Eighteen-letter sequences aside, see below.

Changing an antibody Fv against allophanate hydrolase subunit 1

The target is allophanate hydrolase subunit 1 from Neobacillus bataviensis: MTMIEIKSLGDVAIQVSFGNQINEEIQREIQRFITGLKKAKIKGIIEWVPAYCTVVIYYQPEVISYHVLEKILKSNLFCR

The starting Fv, with its heavy chain (HC) and light chain (LC) each numbered sequentially: VH: EVQLVESGGGLVQPGGSLRLSCAASGFTLDDYVMHWVRQAPGKGLEWVASIYPEVGETYYADSVKGRFTISADTSKNTAYLQMNSLRAEDTAVYYCAREGLIGNDEYWGQGTLVTVSS VL: DIQMTQSPSSLSASVGDRVTITCRASQSISNYLAWYQQKPGKAPKLLIYSASTLYSGVPSRFSGSRSGTDFTLTISSLQPEDFATYYCQQQYSKRYTFGQGTKVEIK

This is the structural model for those sequences.
């Protein structure tokens, strides 16, 4: 996972981008990321919606802030 | 072995200050939320403050906001609670606790007693 | 802040009894509710998190449930070591709050 970009989508979602072109490597990275989301059970995440090059994560900002969630998603602890 | 050791409690006069320390071992603070929770003698638990050391976010109970400051020094693997303008109602055992950012991983220290009295 | 109203304040029960303790939140907190046990002179111990998930190492006689903003801790068959005070805690807000506690005394 060479580069992921994370940005907010409004007040209650975060978009994780894995690239700008569909390929097998990006598909594998998205599948691994989703498996990580399922295992980590991060407090405050409601659901996620994968697409070709992105995963949109819906969360409760009362429970977990954008900045904390962003740090978790970029951390070595999460993507292990 | 995970350990949290609180220190710095003691007797202090109203209006005084104390700094509590929570020394962590067996883990790094970066991966956790650190909390201070207090319990006045014969009373229930009261959450006091939290810090997310990795991002520096802090939160306080209204009863201590403006008087207490939570901080962390990740190089010393230690969290702190600076308590200023102490009042009799701040008399309590102060616990530090960790909460995992990933998974459900919680640990509490033994507590340190703070007594605010003339 | 989110208020947690816990009842009863105390109860007495015999070994083997089924015990229930309730906690009501002043607003929706989803499932972000924890239950703690505290014995005199000791730090609290986590029993249940996410309303109904048993913490590692906790005996299976403990269970938790949710109905809207009402949360219940159940001890299916009270044991002598369950003499303690129990607290609920909402973890929905970053400004956590506890219920006032329920003291369980063994008859």
């Amino acid at each position: 996972m060479t580069m992921i970009e994370i940005k907010s989508l409004g007040d209650v979602a975060i978009q994780v981008s894995f690239g700008n072109q569909i390929n097998e490597e990006i598909q594998r990275e998205i599948q691994r990321f989703i498996t990580g989301l399922k295992k980590a059970k991060i407090k405050g995440i409601i659901e996620w919606v994968p697409a070709y090059c992105t995963v949109v994560i819906y969360y409760q900002p009362e429970v977990i802030s954008y900045h904390v969630l962003e740090k978790i998603l970029k951390s070595n602890l999460f993507c292990r | 072995e995970v350990q949290l050791v609180e220190s710095g409690g003691g007797l202090v006069q109203p209006g005084g200050s104390l700094r509590l320390s929570c020394a962590a071992s067996g883990f790094t603070l970066d991966d956790y939320v650190m909390h201070w929770v207090r319990q006045a003698p014969g009373k229930g638990l009261e959450w006091v403050a939290s810090i997310y050391p990795e991002v520096g976010e802090t939160y306080y109970a209204d009863s201590v906001k403006g008087r207490f400051t939570i901080s962390a020094d990740t190089s010393k693997n230690t969290a702190y609670l600076q308590m200023n303008s102490l009042r009799a109602e701040d008399t309590a055992v102060y616990y530090c606790a960790r909460e995992g950012l990933i998974g459900n991983d919680e640990y509490w220290g033994q507590g340190t007693l703070v007594t605010v009295s003339s | 802040d989110i208020q947690m109203t816990q009842s009863p304040s105390s109860l007495s029960a015999s070994v083997g009894d089924r015990v229930t303790i309730t906690c009501r939140a002043s607003q929706s907190i989803s499932n972000y509710l924890a239950w703690y046990q505290q014995k005199p002179g000791k730090a609290p111990k986590l029993l249940i998190y996410s309303a109904s998930t048993l913490y590692s190492g906790v005996p299976s006689r403990f269970s938790g449930s949710r109905s809207g903003t009402d949360f219940t801790l159940t001890i299916s068959s009270l044991q002598p070591e369950d003499f303690a005070t129990y607290y609920c805690q909402q973890q929905y807000s970053k400004r956590y709050t506890f219920g006032q506690g329920t003291k369980v005394e063994i008859k």

Every structure and every change in binding described here is computed, not measured.

Problem. Should I expect HC V55D to boost binding?

Solution. No, expect a steep decline. In the starting design, HC V55 of CDR-H2 rests against target V68 and K71. The mutant cannot be placed on the target with confidence, so its contacts are unknown. A plausible reason is that burying a carboxylate beside V68 costs more than the nearby lysine can repay. The starting design remains the current lead.

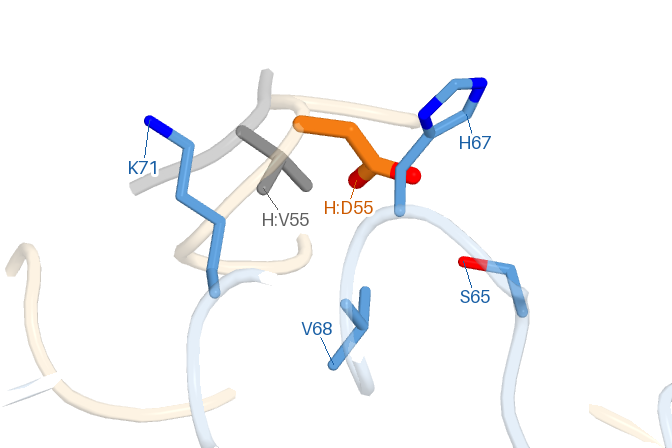
HC V55D laid onto the earlier pose, with the old side chain gray, the new one orange, and target S65, H67, V68 and K71 blue. The close-ups each come from a single predicted structure, whose polar contacts are dashed; some don't hold up in repeat predictions, and the text doesn't count them.

Problem. How does HC I102M compare with the current lead?

Solution. It probably underperforms. HC I102 in CDR-H3 sits against a nonpolar patch formed by target A40, I72 and L77. Methionine leaves that patch for target K41, while HC D30 and D31 pick up polar contacts with target K71. The longer, unbranched chain seems to fit the patch less well. The change is dropped.

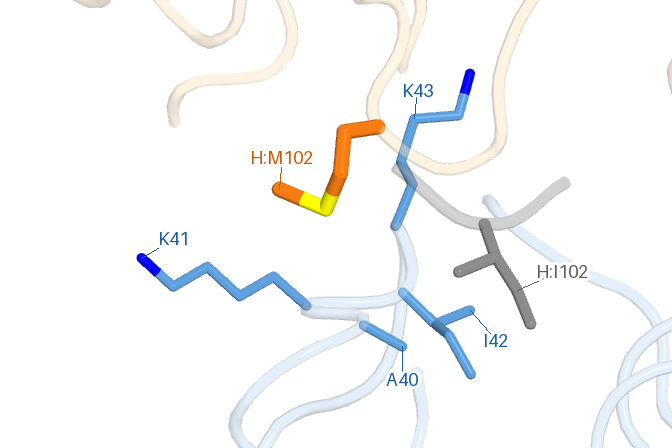
HC I102M near target A40, K41, I42 and K43, with the old binder laid onto the new pose.

Problem. Tighter or looser binding after LC K94G?

Solution. Looser, by prediction. LC K94 in CDR-L3 hydrogen-bonds to the backbone of target P61 and E62 and lies along E62, I64 and S65. Glycine only grazes E62. Lysine's long stem and terminal amine appear well suited to this loop, and it stays.

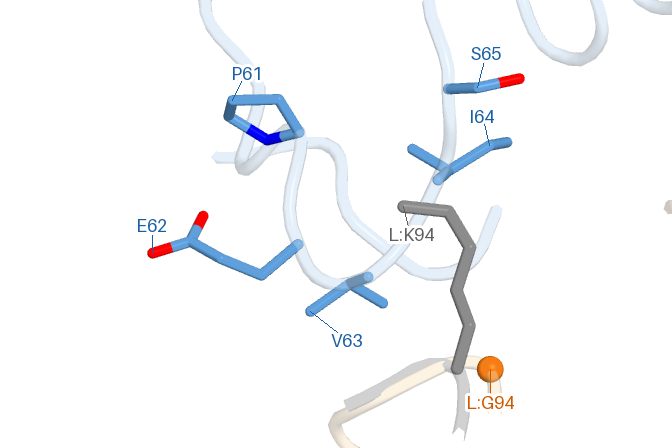
LC K94G beside target P61 through S65.

Problem. Does HC N104Q leave binding unchanged?

Solution. No, predicted binding goes up. Neither amide holds a steady contact with the target from this CDR-H3 position, and LC Y32 loses a hydrogen bond to the backbone of target G44. These contacts do not explain the gain. The mutant becomes the current lead.

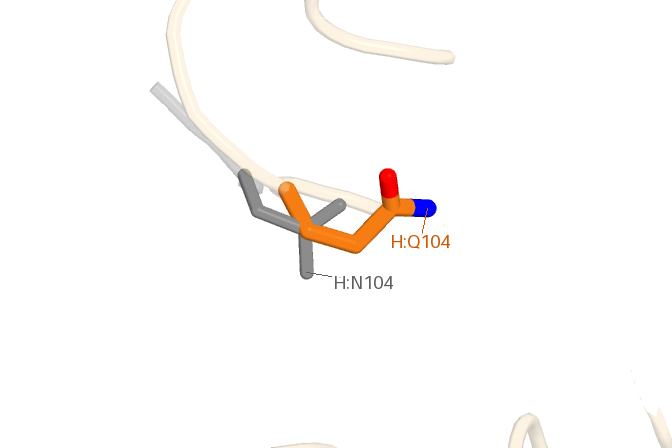
HC N104Q, with no target residue close enough to be drawn.

Problem. Verdict on HC E54G?

Solution. Beneficial in the model. In the current lead, HC E54 of CDR-H2 leans on target K71 and forms a salt bridge with it, whereas glycine hardly reaches K71. Losing those contacts does not account for an improvement. Perhaps an exposed salt bridge is worth little here, or glycine lets the loop turn more easily. E54G is carried forward alongside N104Q.

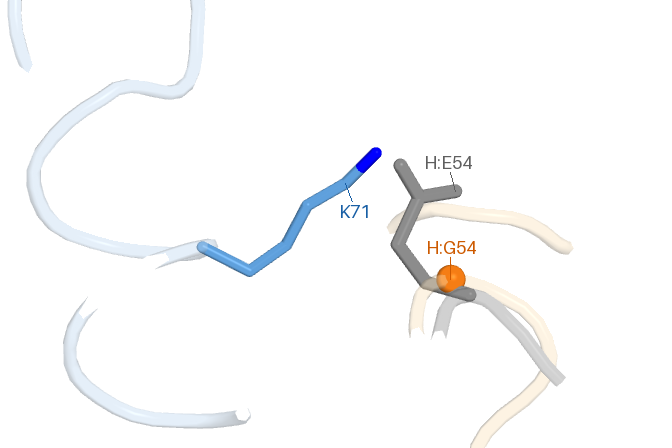
HC E54G beside target K71.

Problem. Should I expect LC Y96S to boost binding?

Solution. No, expect a decline. LC Y96 in CDR-L3 hydrogen-bonds to target K43, and serine makes no lasting contact. Both carry a hydroxyl, but serine is probably too short to deliver it to the lysine. Tyrosine is retained.

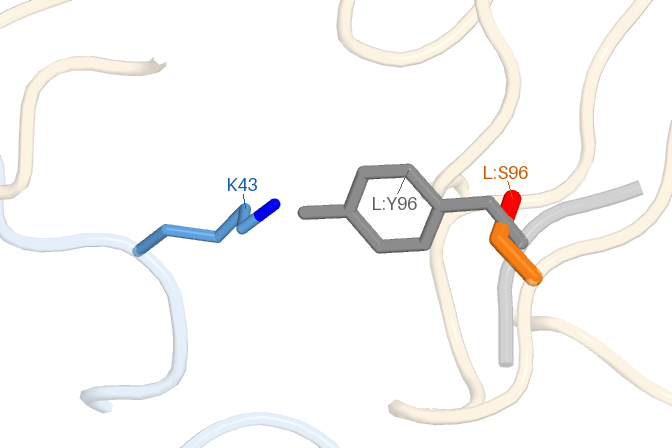
LC Y96S beside target K43.

Problem. Evaluate HC V55T, HC I102V and LC S30G, made together, against the current lead.

Solution. The mutant probably underperforms by a wide margin. In the lead, HC V55 touches target H67, V68 and K71, HC I102 covers target A40, I72, L77 and F78, and LC S30 in CDR-L1 has no steady partner. The mutant yields no reliable pose, and this result cannot assign blame to any one change. The set is discarded.

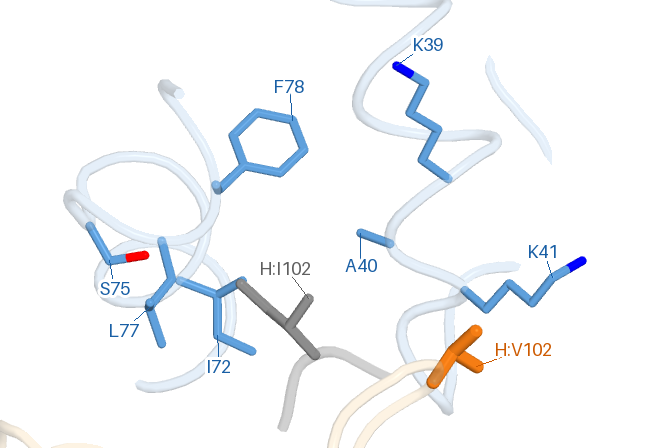
HC I102V laid onto the earlier pose, near target A40, I72, L77 and F78.

Problem. Tighter or looser binding after HC D31Y?

Solution. Neither, really, in the prediction. HC D31 in CDR-H1 touches target L77, and tyrosine extends that contact to K71 and S75. The extra surface may simply offset the loss of a negative charge near K71. Aspartate stays.

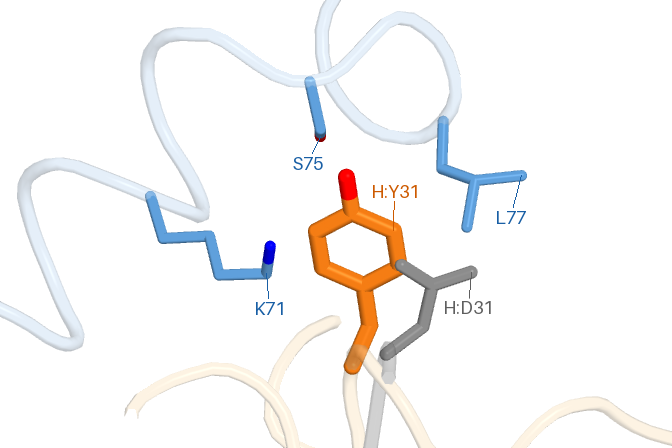
HC D31Y beside target K71, S75 and L77.

Problem. Does HC L101Y leave binding unchanged?

Solution. Yes, predicted binding is about the same. HC L101 in CDR-H3 lies against target V68 and I72. Tyrosine keeps both, adds K43 and I64, and makes hydrogen bonds to the backbone of K43 and V63. Its neighbours shift: HC I102 trades target F78 for I42, HC G103 loses its backbone bond to target A40, and LC K94 leaves target S65. Gains and losses appear to cancel, and the lead keeps leucine.

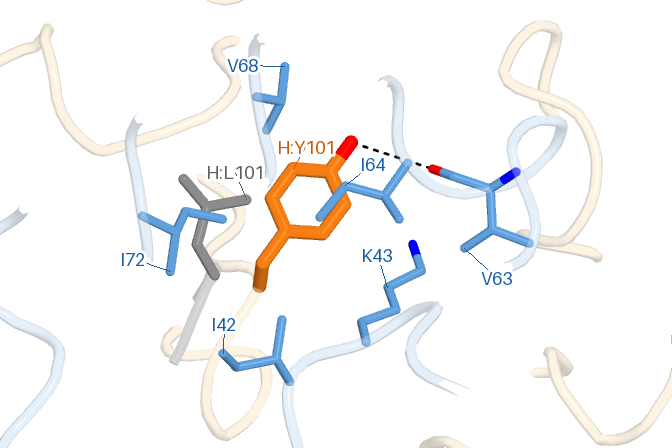
HC L101Y among target I42, K43, V63, I64, V68 and I72.

Problem. Verdict on LC Y32T?

Solution. Strongly detrimental, as computed. LC Y32 in CDR-L1 spreads over target K43, G44 and V63 and hydrogen-bonds to Q60 and the G44 backbone. With threonine, no trustworthy complex emerges. A small side chain presumably cannot cover the same surface or reach those partners. The change is rejected.

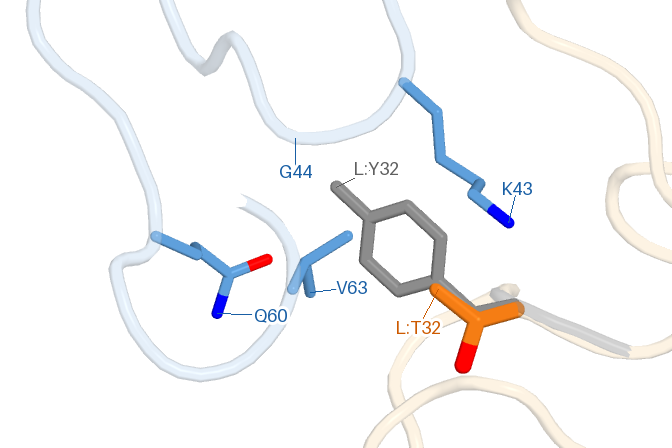
LC Y32T laid onto the earlier pose, near target K43, G44, Q60 and V63.

Problem. Should I expect HC V55T, G100S and G103N together to boost binding?

Solution. Yes, a boost is likely. HC T55 keeps valine's contacts with target H67 and V68 but releases K71, which HC Y52 now touches. In CDR-H3, S100 has no steady target contact, like the glycine before it, and N103 preserves the backbone hydrogen bond to target A40. No change can be credited alone. Still, position 55 evidently tolerates threonine, which is uncharged and shaped like valine. All three changes enter the current lead.

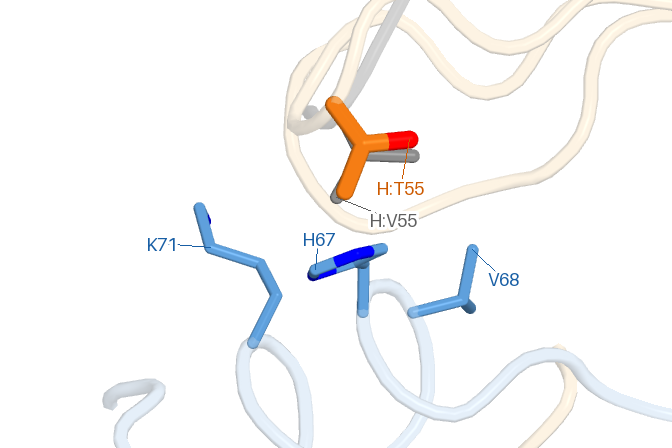
HC V55T beside target H67, V68 and K71.

Problem. How does HC I102E compare with the current lead?

Solution. It probably underperforms badly. Isoleucine nestles among target A40, I72, L77 and F78, and the glutamate mutant finds no convincing binding position. None of those nonpolar side chains could replace the water around a carboxylate, which likely explains the loss. Isoleucine stays.

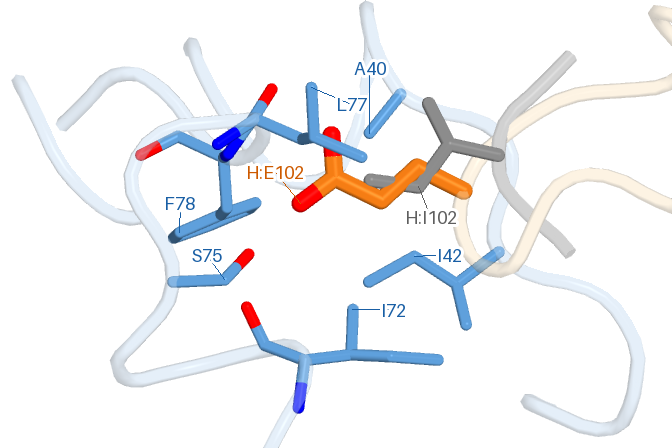
HC I102E laid onto the earlier pose, near target A40, I72, L77 and F78.

Problem. Tighter or looser binding after HC I102V alone?

Solution. Neither, according to the model. Valine holds on to target A40 and L77 while giving up I72 and F78, so a compact, branched, nonpolar side chain seems to suffice. This mutant also carries HC T55. The earlier collapse with V55T and I102V may therefore stem from LC S30G, or from the different CDR-H3 sequence around them. The lead is unchanged.

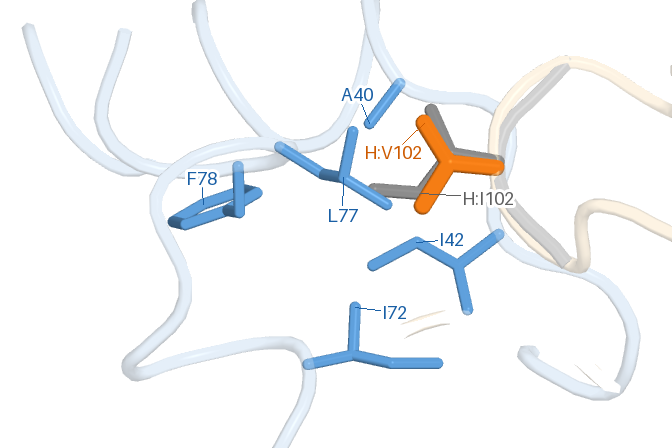
HC I102V among target A40, I42, I72, L77 and F78.

Problem. Does HC L29I leave binding unchanged?

Solution. Yes, no real difference is predicted. Neither residue at this CDR-H1 position steadily touches the target. HC I102 slips off target F78, apparently at little cost. The change is not kept.

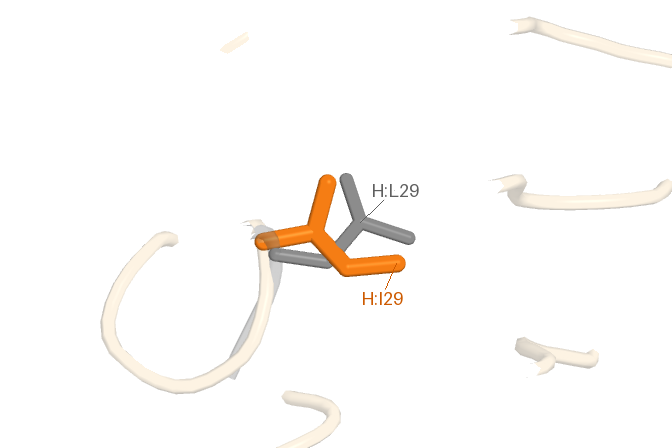
HC L29I, with no target residue near enough to be shown.

Problem. Verdict on HC Q104D?

Solution. Predicted to be detrimental. In the current lead, HC Q104 now hydrogen-bonds to the backbone of target K41 and rests on K43. Aspartate does neither, and the salt bridge from HC D31 to target K71 also disappears. Despite the lysines nearby, glutamine's reach and its ability to donate a hydrogen bond seem more useful than a negative charge. Reach could also explain its advantage over asparagine. Glutamine stays.

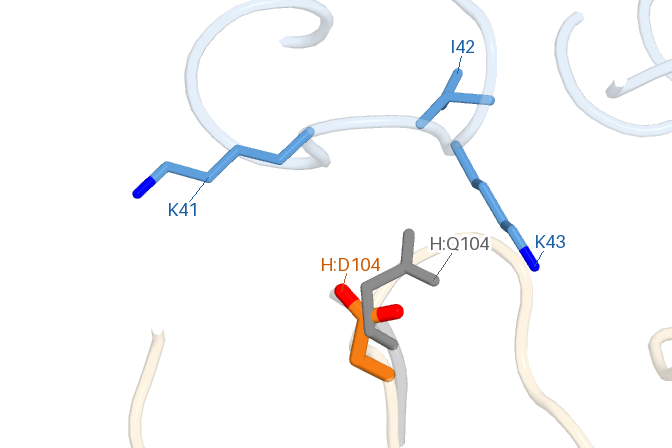
HC Q104D beside target K41, I42 and K43.

Problem. Should I expect HC L101R to boost binding?

Solution. No, expect a sharp decline. In this lead, HC L101 contacts target K43, I64 and I72 and shares a backbone hydrogen bond with K43. The arginine mutant has no dependable pose. Since bulky tyrosine was tolerated, the likelier problem is a positive charge buried among nonpolar groups next to a lysine. Leucine is retained.

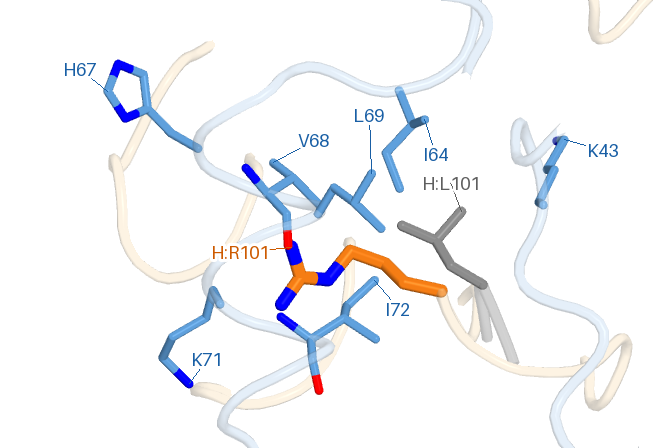
HC L101R laid onto the earlier pose, near target K43, I64, V68 and I72.

Problem. Evaluate HC D31L, LC Y32F and LC K94Q, made together, against the current lead.

Solution. The mutant probably underperforms. HC L31 touches target K71, S75 and L77 but cannot form aspartate's salt bridge with K71. LC F32 stays on target K43 and V63 and exchanges G44 for Q60. LC Q94 keeps only the hydrogen bond to the E62 backbone, losing P61 and the packing along the loop. HC Y52 also leaves target K71, and HC I102 leaves L77 and F78. The losses at LC 94 echo K94G, though no single cause is isolated. None of the changes is kept.

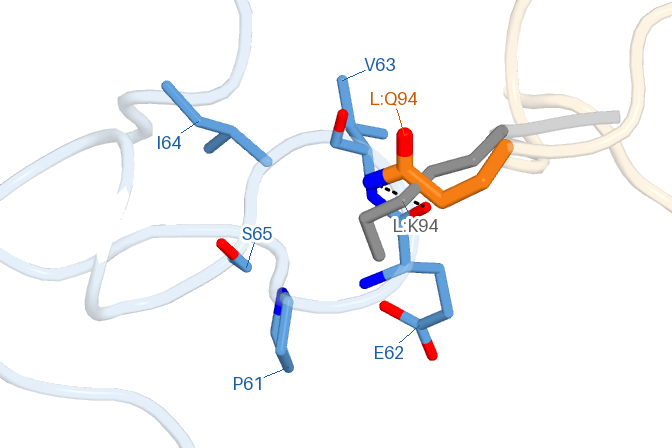
LC K94Q beside target P61 through S65.

Problem. Tighter or looser binding after HC I102F?

Solution. Much looser, by prediction. Phenylalanine still contacts target A40, I72 and L77, and swaps F78 for I42. Meanwhile HC D31 loses its salt bridge with target K71, and HC Y32 comes off target L77. The ring may be too bulky for the patch, pushing CDR-H1 away from its partners. The lead keeps isoleucine.

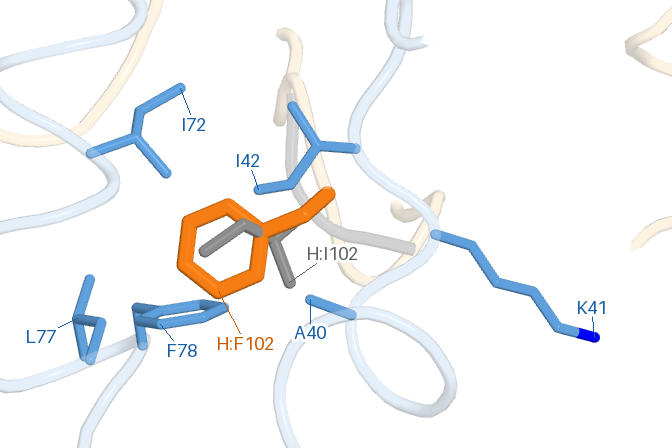
HC I102F among target A40, K41, I42, I72, L77 and F78.

The best design overall carries HC E54G, V55T, G100S, G103N and N104Q with the original LC. It has a confidently modelled interface and is predicted to bind far better than the start: VH: EVQLVESGGGLVQPGGSLRLSCAASGFTLDDYVMHWVRQAPGKGLEWVASIYPGTGETYYADSVKGRFTISADTSKNTAYLQMNSLRAEDTAVYYCARESLINQDEYWGQGTLVTVSS VL: DIQMTQSPSSLSASVGDRVTITCRASQSISNYLAWYQQKPGKAPKLLIYSASTLYSGVPSRFSGSRSGTDFTLTISSLQPEDFATYYCQQQYSKRYTFGQGTKVEIK

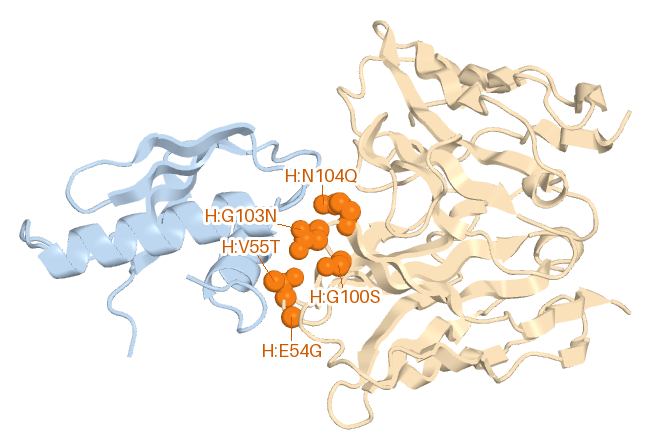
The final complex, with the target pale blue, the binder pale orange, and side chains that differ from the start as orange spheres.

On the target's nonpolar surfaces, the predictions favor uncharged side chains that fit. The patch of A40, I72, L77 and F78 takes isoleucine or valine at HC 102, while methionine does worse and phenylalanine and glutamate far worse. The neighbouring surface around I64 and I72 accepts leucine or tyrosine at HC 101, but not arginine. Target H67 and V68 suit valine or threonine at HC 55, and aspartate should be avoided there.

On the target's loops, the predictions favor side chains with reach. These are lysine at LC 94 along P61 to S65, tyrosine at LC 32 over K43, G44 and V63, tyrosine at LC 96 for K43, and glutamine at HC 104 for the K41 backbone. Every shortening tried at these positions is predicted to weaken binding. The modelled interface also uses HC E99 against target K43, HC E57 against S65, HC Y52 on V68 and K71, and LC Y92 on E62 and V63, though none of these was varied.

Finally, a nearby target lysine is not reason enough to place an acid. The predictions prefer glycine to glutamate at HC 54, and they do not reward the added contacts of tyrosine at HC 31 or 101.